The target is a short-chain dehydrogenase/reductase (SDR) from Vulcanisaeta moutnovskia.

Target sequence: MGKLDGRVSMVTGAGSGIGRAIALLFASEGSKVVVTDVNDKGGEETANMIRGNGGDALFVHADVSRASDCENAIREAVKRYGQLDILVNNAGIDLPRASLRLIFLRMSSIRSLA

Starting nanobody, numbered sequentially along the chain: QVQLQESGGGLVQAGGSLRLSCAASGSTSSVFLMGWYRQAPGKEREFVAGILISGIKYYADSVKGRFTISRDNDTVYLQMNSLKPEDTAVYYCAAEAISRGPGGGGIYYWGQGTQVTVSS

Folding the sequences together gives this model.
């Protein structure tokens, strides 16, 4: 039983590097993972790795500096999984204010990790 | 600053087996994922299998059930069973490390590749 069973996580910048490492780790702990990145090949590769190990993942192309991309990624996560519990903002940039508010509204039921 | 050396490629009949090895050396402390990619003539390099430093393994759908990745210290192995002509490619060992720069992106290190040819 993984520490994140039943959770849905979004990891930004998850097509490579530390974002990929976090996405793979969260999936190995039972989380469904929404992988976002601007790099489609890297992002699909991370999602395919997760699915290939029996996990559940969705890749969404997103430039997280753009509020509309963030809104779409959140919408796709909720559409696919019915919820979004954890956000790991790994992309190394501040999220737009409108995106932060939308994230807070969707994550109101989240039990965040400390 | 990571060096990767592959070995174990060759010519094999369909249905046969091969075992690839990849020895990593150098500054390996930031490597979090090692594995194998392959490139057939005229195609892009594609992921085959990977192993996290924790030991968790990942496979492409096309090789799942036939290939097994494993690691012993800084050496990663790919056991390839039930080989098909479609598996013919140059196989590259790869290591992905975390970049120290802004954004924390990935750095890939590649071996020189080893040829696997599966005859029908």
């Amino acid at each position: 039983m993984g520490k994140l069973d039943g959770r849905v996580s979004m990891v930004t910048g998850a097509g490579s590097g530390i974002g990929r490492a976090i996405a793979l780790l969260f999936a190995s702990e039972g989380s469904k993972v929404v992988v976002t990145d601007v790099n489609d090949k890297g992002g699909e590769e991370t999602a395919n790795m997760i699915r290939g190990n029996g996990g559940d993942a969705l890749f969404v192309h997103a430039d997280v500096s753009r509020a509309s991309d963030c809104e779409n990624a959140i919408r796709e996560a909720v559409k696919r999984y019915g919820q979004l519990d954890i956000l790991v903002n790994n992309a190394g940039i501040d999220l737009p204010r409108a995106s932060l508010r939308l994230i807070f509204l969707r994550m109101s039921s989240i039990r965040s990790l400390a | 600053q990571v060096q990767l050396q592959e070995s174990g490629g060759g010519l094999v009949q369909a249905g046969g087996s091969l075992r690839l090895s990849c020895a990593a050396s150098g500054s390996t402390s930031s490597v979090f994922l090692m594995g194998w990619y392959r490139q057939a003539p005229g195609k892009e390099r594609e992921f085959v299998a990977g192993i996290l430093i924790s030991g968790i393994k990942y496979y492409a759908d096309s090789v799942k059930g036939r290939f097994t990745i494993s690691r012993d210290n800084d050496t990663v192995y790919l056991q390839m069973n039930s080989l098909k002509p479609e598996d013919t490619a140059v196989y590259y060992c790869a290591a992905e490390a975390i970049s120290r720069g802004p954004g924390g992106g990935g750095i890939y290190y590649w071996g020189q590749g080893t040829q696997v040819t599966v005859s029908s």

All structures here are computed, and every gain or loss in binding reflects how a model rates the predicted interface, not a measurement.

Problem: Are the binder changes L33D, G103S and G104R likely to strengthen binding?

Solution: No, they probably weaken it. In the starting design, Leu33 packs against target Met49, Gly103 grazes the target, and Gly104 shares a backbone hydrogen bond with target Ile18. The variant has no reliable pose. Aspartate may suit methionine's greasy side chain poorly, but the changes cannot be separated.

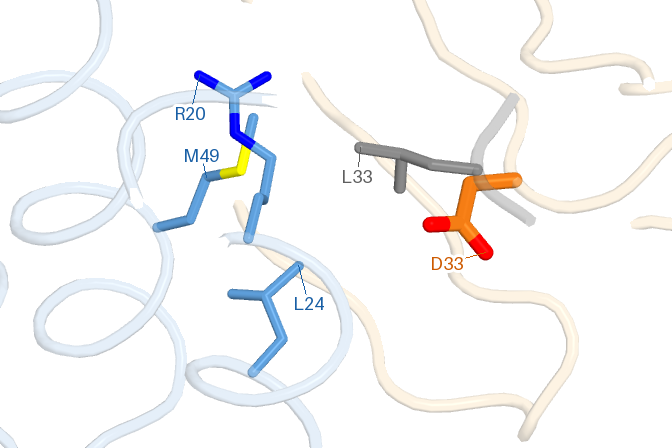
L33D on the earlier pose near target Arg20, Leu24 and Met49, with the old side chain gray, the new one orange and target residues blue. Dashes in these pictures mark polar contacts in a single prediction; the text goes by what most predictions agree on, which may be fewer bonds.

Problem: Is the F32D, I98L, G104M variant predicted to bind better than the best design so far?

Solution: No, it is predicted to be poorer, and the model cannot place it with confidence. Originally, Phe32 lies against target Gly17, Arg20 and Ala21, while Ile98 and Gly104 meet target Ile18. Trading the broad ring for a small charge could cost packing, and methionine could crowd the CDR3 loop.

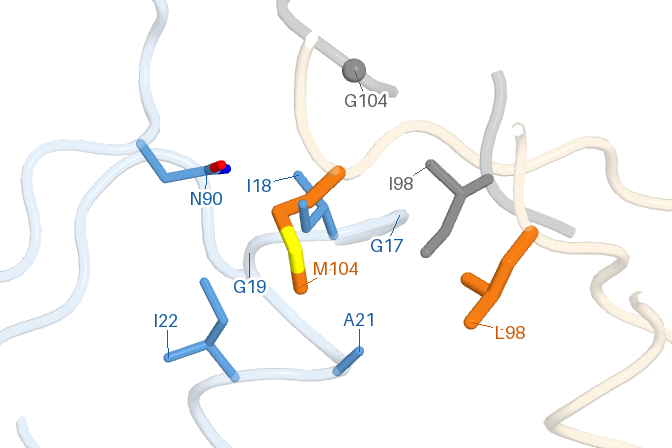
G104M and I98L on the earlier pose, near target Gly17, Ile18 and Ala21.

Problem: Do L52Y, Y58M and G103L compromise predicted binding?

Solution: Yes, they do, and no dependable pose emerges. Leu52 and Tyr58 both rest on target Leu24, with Tyr58 also reaching target Met49 and Asn53. Reshaping this patch may spoil its fit, though the added bulk at 103 could also contribute.

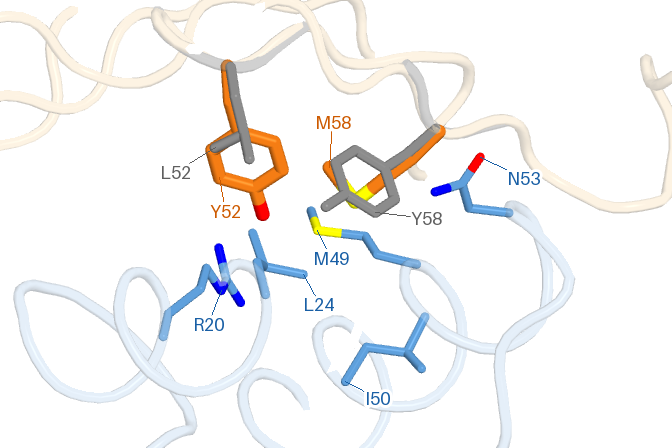
Y58M and L52Y on the earlier pose, near target Leu24, Met49 and Asn53.

Problem: Are I53T, K57T, I98L and G105E likely to strengthen binding?

Solution: Yes, the predicted gain is large, and this variant becomes the best design so far. Leu98 keeps the packing on target Ile18 and adds a backbone hydrogen bond to it. The unchanged Arg100 now packs on target Gly13 and hydrogen-bonds to its backbone and to target Ser16, although Arg45 loses its backbone bond to target Lys41.

Positions 53, 57 and 105 make little or no contact before or after. A better-seated CDR3 may explain the gain, but no single change can be credited, and I98L also appeared in an earlier variant that fared worse.

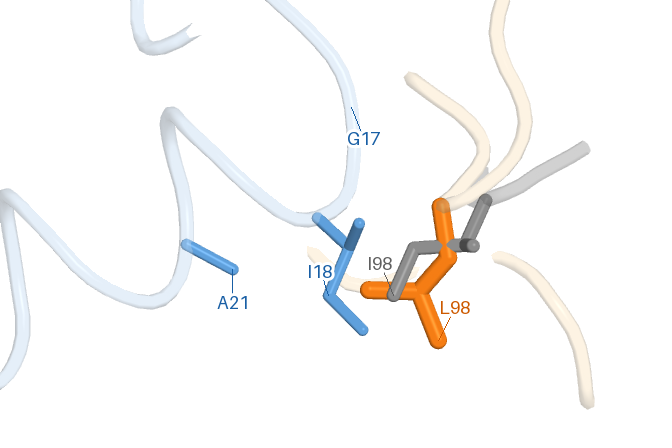
I98L beside target Gly17, Ile18 and Ala21.

Problem: Is the F32I, I56V, Y59F, E96L variant expected to be a better binder?

Solution: No, it is expected to be far poorer. Glu96 forms a salt bridge with target Arg20 and a hydrogen bond to the backbone of target Gly17, neither of which a leucine side chain can make. The binder shifts to another pose, with Leu96 on target Ile22 and Val88, and Ile32 on target Leu25 and Phe26. These oily contacts seem a poor substitute for the original pairing.

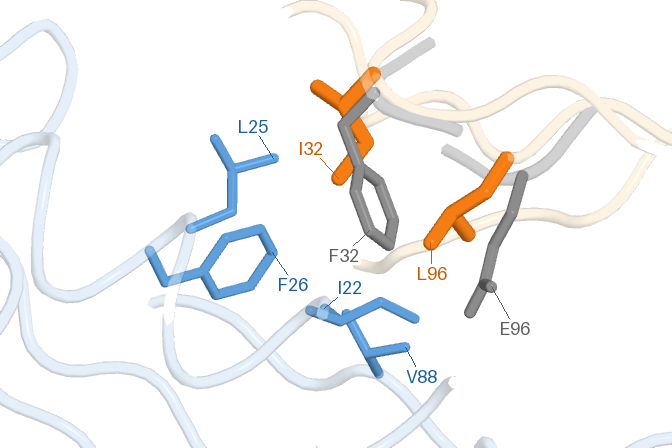
E96L and F32I near target Ile22, Leu25, Phe26 and Val88, with the old binder laid onto the new pose.

Problem: Do T57E, Y58V, R100L and G104H compromise predicted binding relative to the best design so far?

Solution: Yes, they do. Arg100 holds the target loop at Gly13 and Ser16 and forms a salt bridge with target Asp37, whereas Leu100 finds no steady partner. The pose changes: Val58 lands on target Gly17 and Ile18, and His104 bonds to the backbone of target Asp85 and Leu87 instead of Ser16. Losing the arginine is one plausible cause.

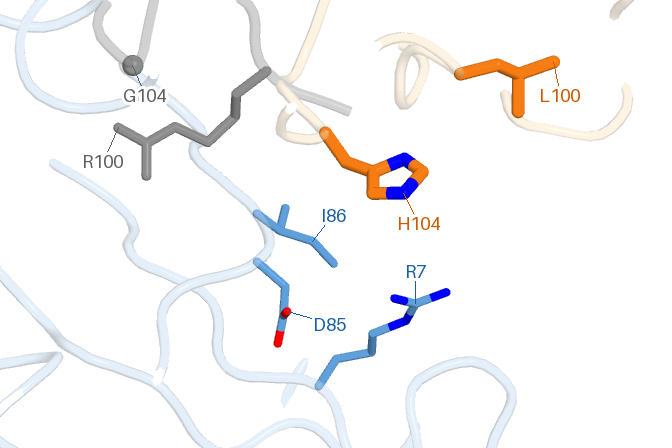
R100L and G104H near target Arg7, Asp85 and Ile86, with the old binder laid onto the new pose.

Problem: Are A97D, R100Y, E105G and Y108I likely to strengthen binding?

Solution: No, they probably weaken it greatly, leaving no trustworthy pose. Tyrosine lacks the charge that pairs Arg100 with target Asp37, and isoleucine lacks the hydroxyl available to Tyr108 for its hydrogen bond with target Arg20. Either loss could matter.

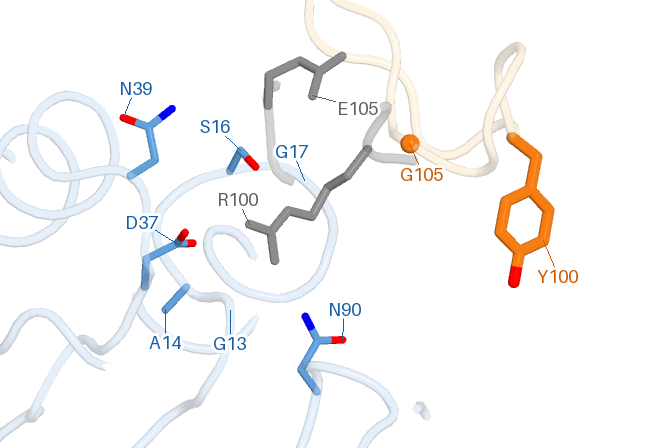
R100Y and E105G on the earlier pose, near target Gly13, Ser16, Asp37 and Asn39.

Problem: Is the A97T variant predicted to be a better binder?

Solution: Yes, it is, and the change is carried forward. Alanine and threonine alike only brush target Gly17, so the contacts do not explain the gain. The branched side chain may help steady the base of CDR3.

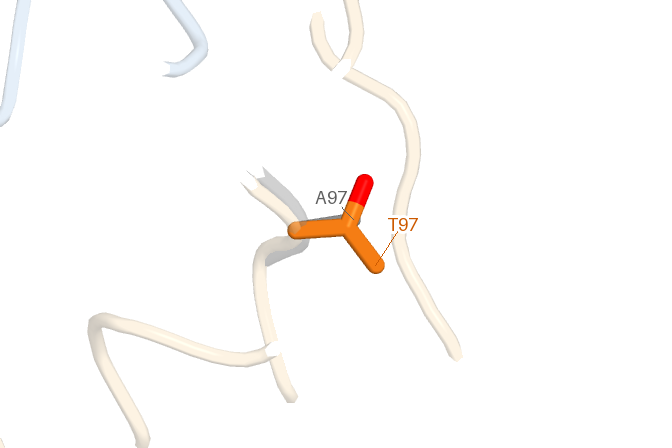
A97T, with no target residue close enough to be drawn.

Problem: Do S30G, L52S and E105S compromise predicted binding?

Solution: No, they improve it, giving a new best design so far. Position 30 stays off the target, and Ser105 skims target Ser16 and Asn39 as glutamate did. Ser52 gives up the packing on target Leu24, which suggests that Leu52 is dispensable. Gly103 gains a backbone hydrogen bond to target Asn39, which may help, though the change responsible is unclear.

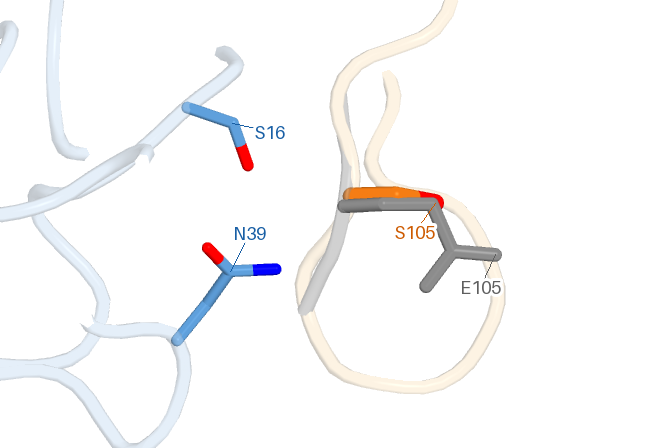
E105S beside target Ser16 and Asn39.

Problem: Are I56Q, L98A, R100Y and S105D likely to strengthen binding?

Solution: No, a large loss is predicted, and the pose becomes uncertain. Alanine offers target Ile18 much less surface than Leu98 does, and Arg100 is no longer there to grip target Ser16 and Asp37. These losses seem likelier causes than the changes at the barely engaged positions 56 and 105.

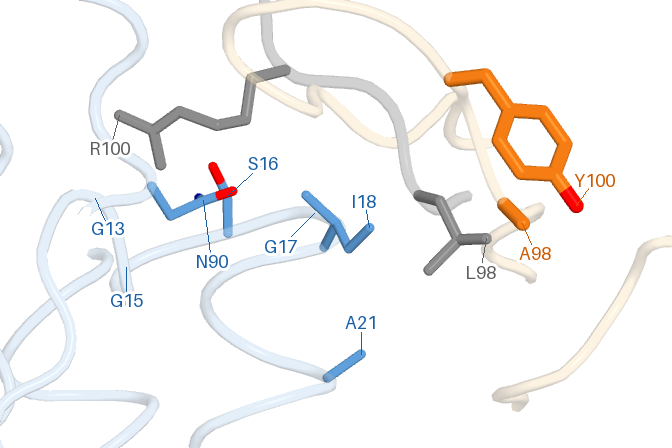
R100Y and L98A on the earlier pose, near target Gly13, Ser16 and Ile18.

Problem: Is the T53S, L98D, R100Y, S105R variant expected to bind better than the best design so far?

Solution: No, it is expected to bind far worse. CDR3 leaves target Ile18 and the Gly13 loop for another site, where Asp98 forms a salt bridge with target Arg66 and Tyr100 packs on target Ser65, Ala67 and Pro96. Plausible contacts in a new pose need not mean a better interface.

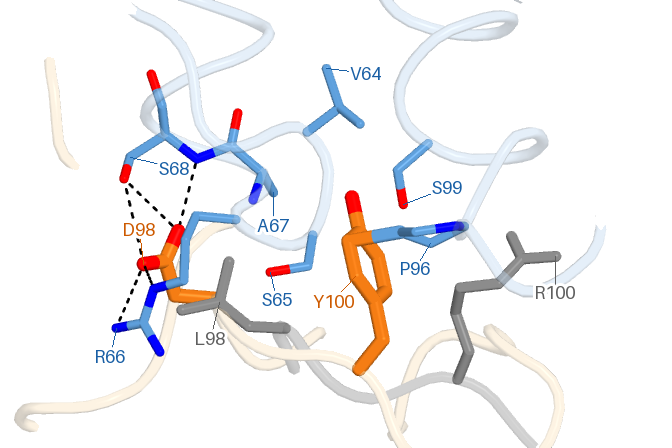
R100Y and L98D near target Ser65, Arg66, Ala67 and Pro96, with the old binder laid onto the new pose.

Problem: Does R100Y alone compromise predicted binding?

Solution: Yes, severely, and no convincing pose remains. Arginine's long, positively charged side chain can donate hydrogen bonds to the target's Gly13 backbone and Ser16 while pairing with target Asp37. A rigid, neutral ring presumably cannot do all this. The change could by itself account for the losses in the earlier variants carrying it.

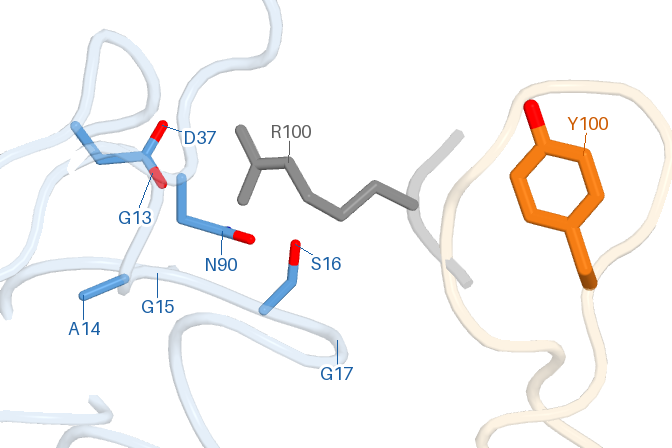
R100Y on the earlier pose, near target Gly13, Ser16 and Asp37.

Problem: Is Y58H likely to strengthen binding?

Solution: No, it probably weakens it. Histidine keeps tyrosine's packing on target Leu24 and Met49 but not on Asn53, and Gly103 loses its bond to target Asn39. The smaller, more polar ring seems to cover this helical surface less well.

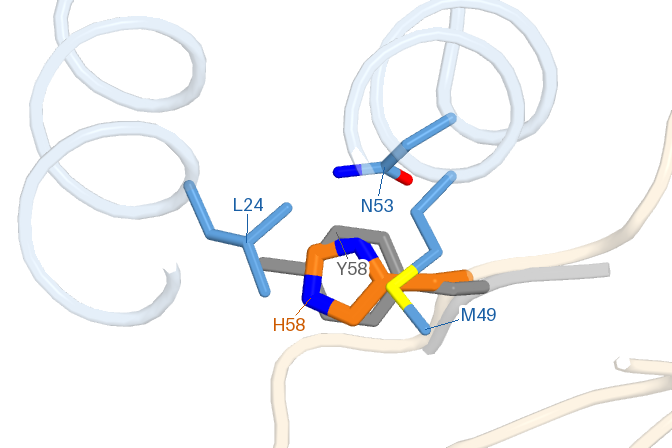
Y58H beside target Leu24, Met49 and Asn53.

Problem: Is the G104E variant predicted to be a better binder?

Solution: No, it is predicted to be far poorer, with no settled pose. Gly104 hydrogen-bonds through its backbone to target Ser16, and the loop may need glycine's small size and flexibility there. Repulsion from target Asp37 could add to the cost, but variants with arginine, methionine or histidine here also fared worse, albeit alongside other changes.

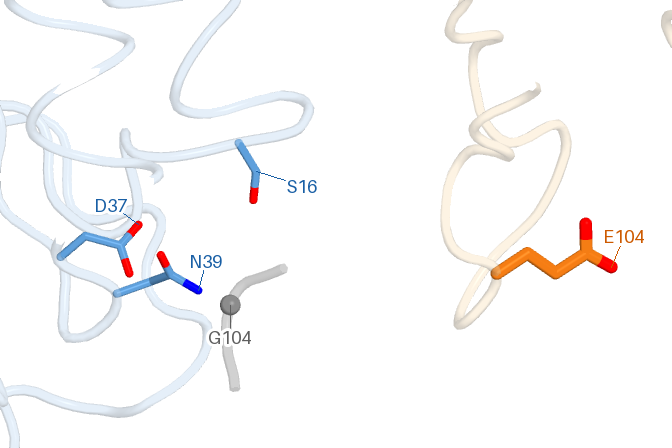
G104E on the earlier pose, near target Ser16, Asp37 and Asn39.

Problem: Does F32W compromise predicted binding?

Solution: Yes, greatly. Tryptophan still packs on target Arg20 and Ala21 but trades Gly17 for Leu24. Meanwhile, Leu33 loses target Met49 and Gly103 loses its bond to target Asn39. The larger ring appears to disturb how the rest of the binder sits.

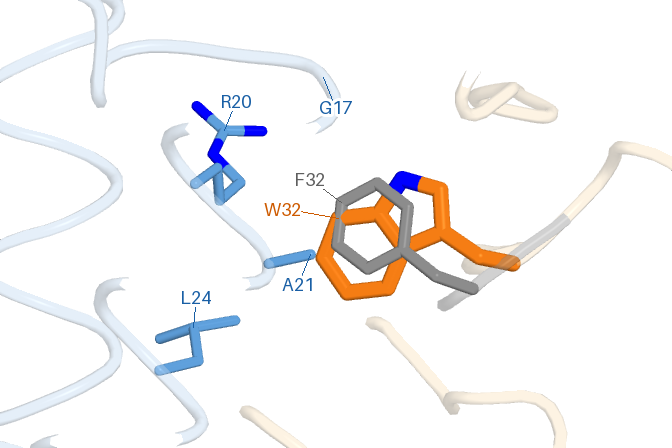
F32W beside target Gly17, Arg20, Ala21 and Leu24.

Problem: Are S99H, R100T and S105L likely to strengthen binding?

Solution: No, they probably weaken it sharply, and the model finds no secure placement. Both serines only graze the target. Threonine can hydrogen-bond, but it lacks the reach and charge with which Arg100 engages target Asp37, making that change the leading suspect.

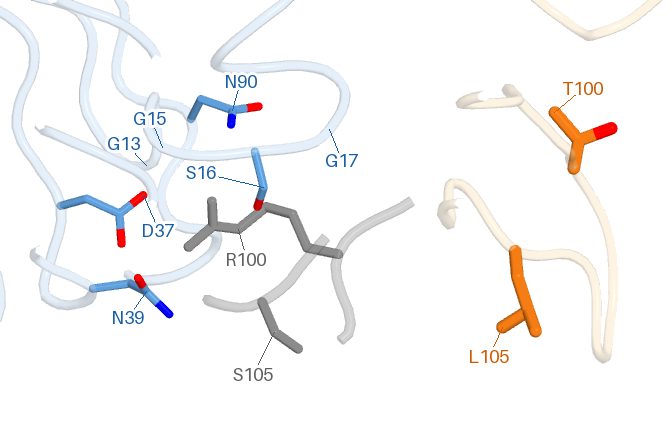
R100T and S105L on the earlier pose, near target Gly13, Ser16, Asp37 and Asn39.

Problem: Is the L33F, E96D, G106W variant expected to be a better binder?

Solution: No, it is expected to be far poorer and lacks a reliable pose. Aspartate keeps the charge of Glu96 but may be too short to span target Arg20 and Gly17. Alternatively, the new rings may crowd target Met49 at position 33 or target Ser16 at position 106.

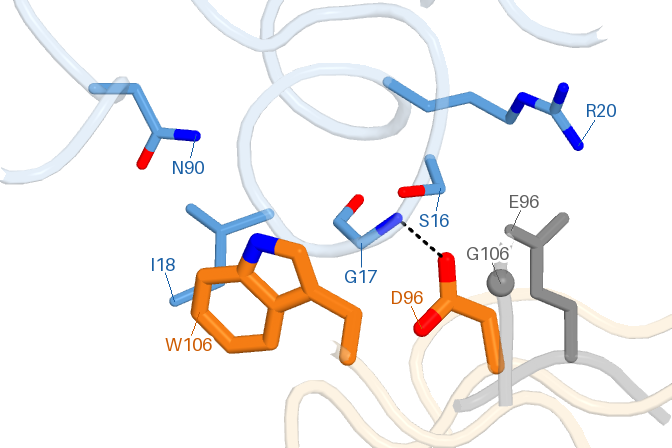
E96D and G106W near target Ser16, Gly17, Ile18 and Arg20.

Problem: Do I56L, L98D, S99N and S105R compromise predicted binding?

Solution: Yes, by a wide margin. Asp98 still touches target Ile18 but loses the backbone bond and puts a charge against a hydrophobic side chain. Arg100 lets go of target Gly13 and loses its hydrogen bond to Ser16. New contacts with the target, from Arg100 to Asn90, Arg105 to Asn39 and Gly106 to Ser16, apparently do not compensate.

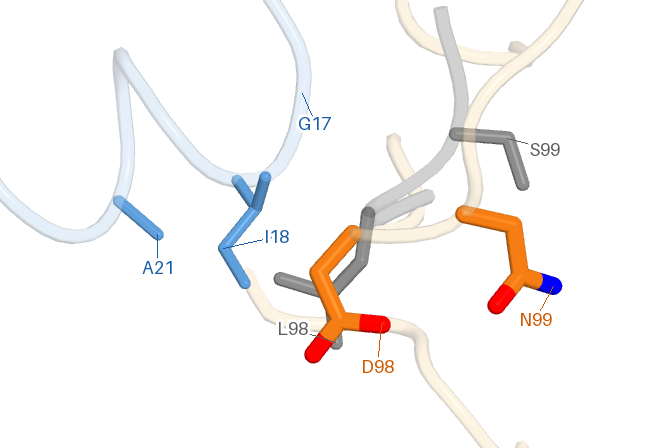
L98D and S99N beside target Gly17, Ile18 and Ala21.

The best design overall carries S30G, L52S, I53T, K57T, A97T, I98L and G105S, the last by way of glutamate. It has a confidently modelled interface and is predicted to bind far better than the start.

Final sequence: QVQLQESGGGLVQAGGSLRLSCAASGSTSGVFLMGWYRQAPGKEREFVAGISTSGITYYADSVKGRFTISRDNDTVYLQMNSLKPEDTAVYYCAAETLSRGPGGSGIYYWGQGTQVTVSS

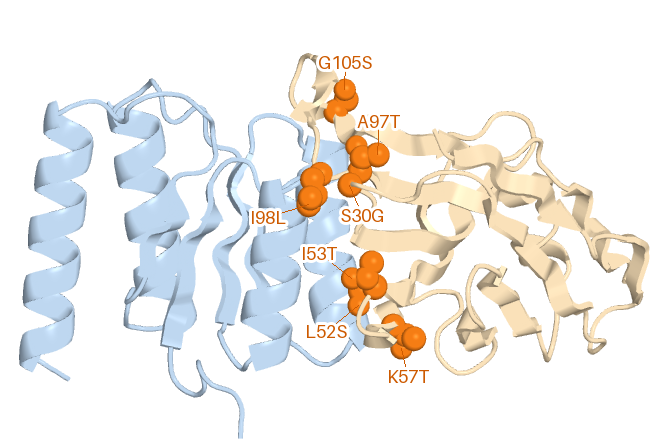
The final complex, with the target pale blue, the binder pale orange and side chains that differ from the start as orange spheres.

The predictions favor a CDR3 fitted closely to the target's glycine-rich loop: arginine at 100 for target Gly13, Ser16 and Asp37, leucine at 98 on Ile18, and glycines at 103 and 104 whose backbones bond to Asn39 and Ser16. Glu96 and Tyr108 supply acidic and hydrogen-bonding partners for target Arg20.

On the target's helices, they favor Phe32 against Arg20 and Ala21, Leu33 on Met49, and Tyr58 across Leu24, Met49 and Asn53. The binder's framework adds Tyr37 and Phe47 at target Glu45, and Glu44 opposite target Lys41, though these positions were never varied.

Single changes argue most clearly for threonine at 97 and against tyrosine at 100, glutamate at 104, tryptophan at 32 and histidine at 58. Combined changes suggest, less firmly, that small polar residues suit 52, 53, 57 and 105, and that charges at 33 or 98 and replacements for Glu96 are best avoided.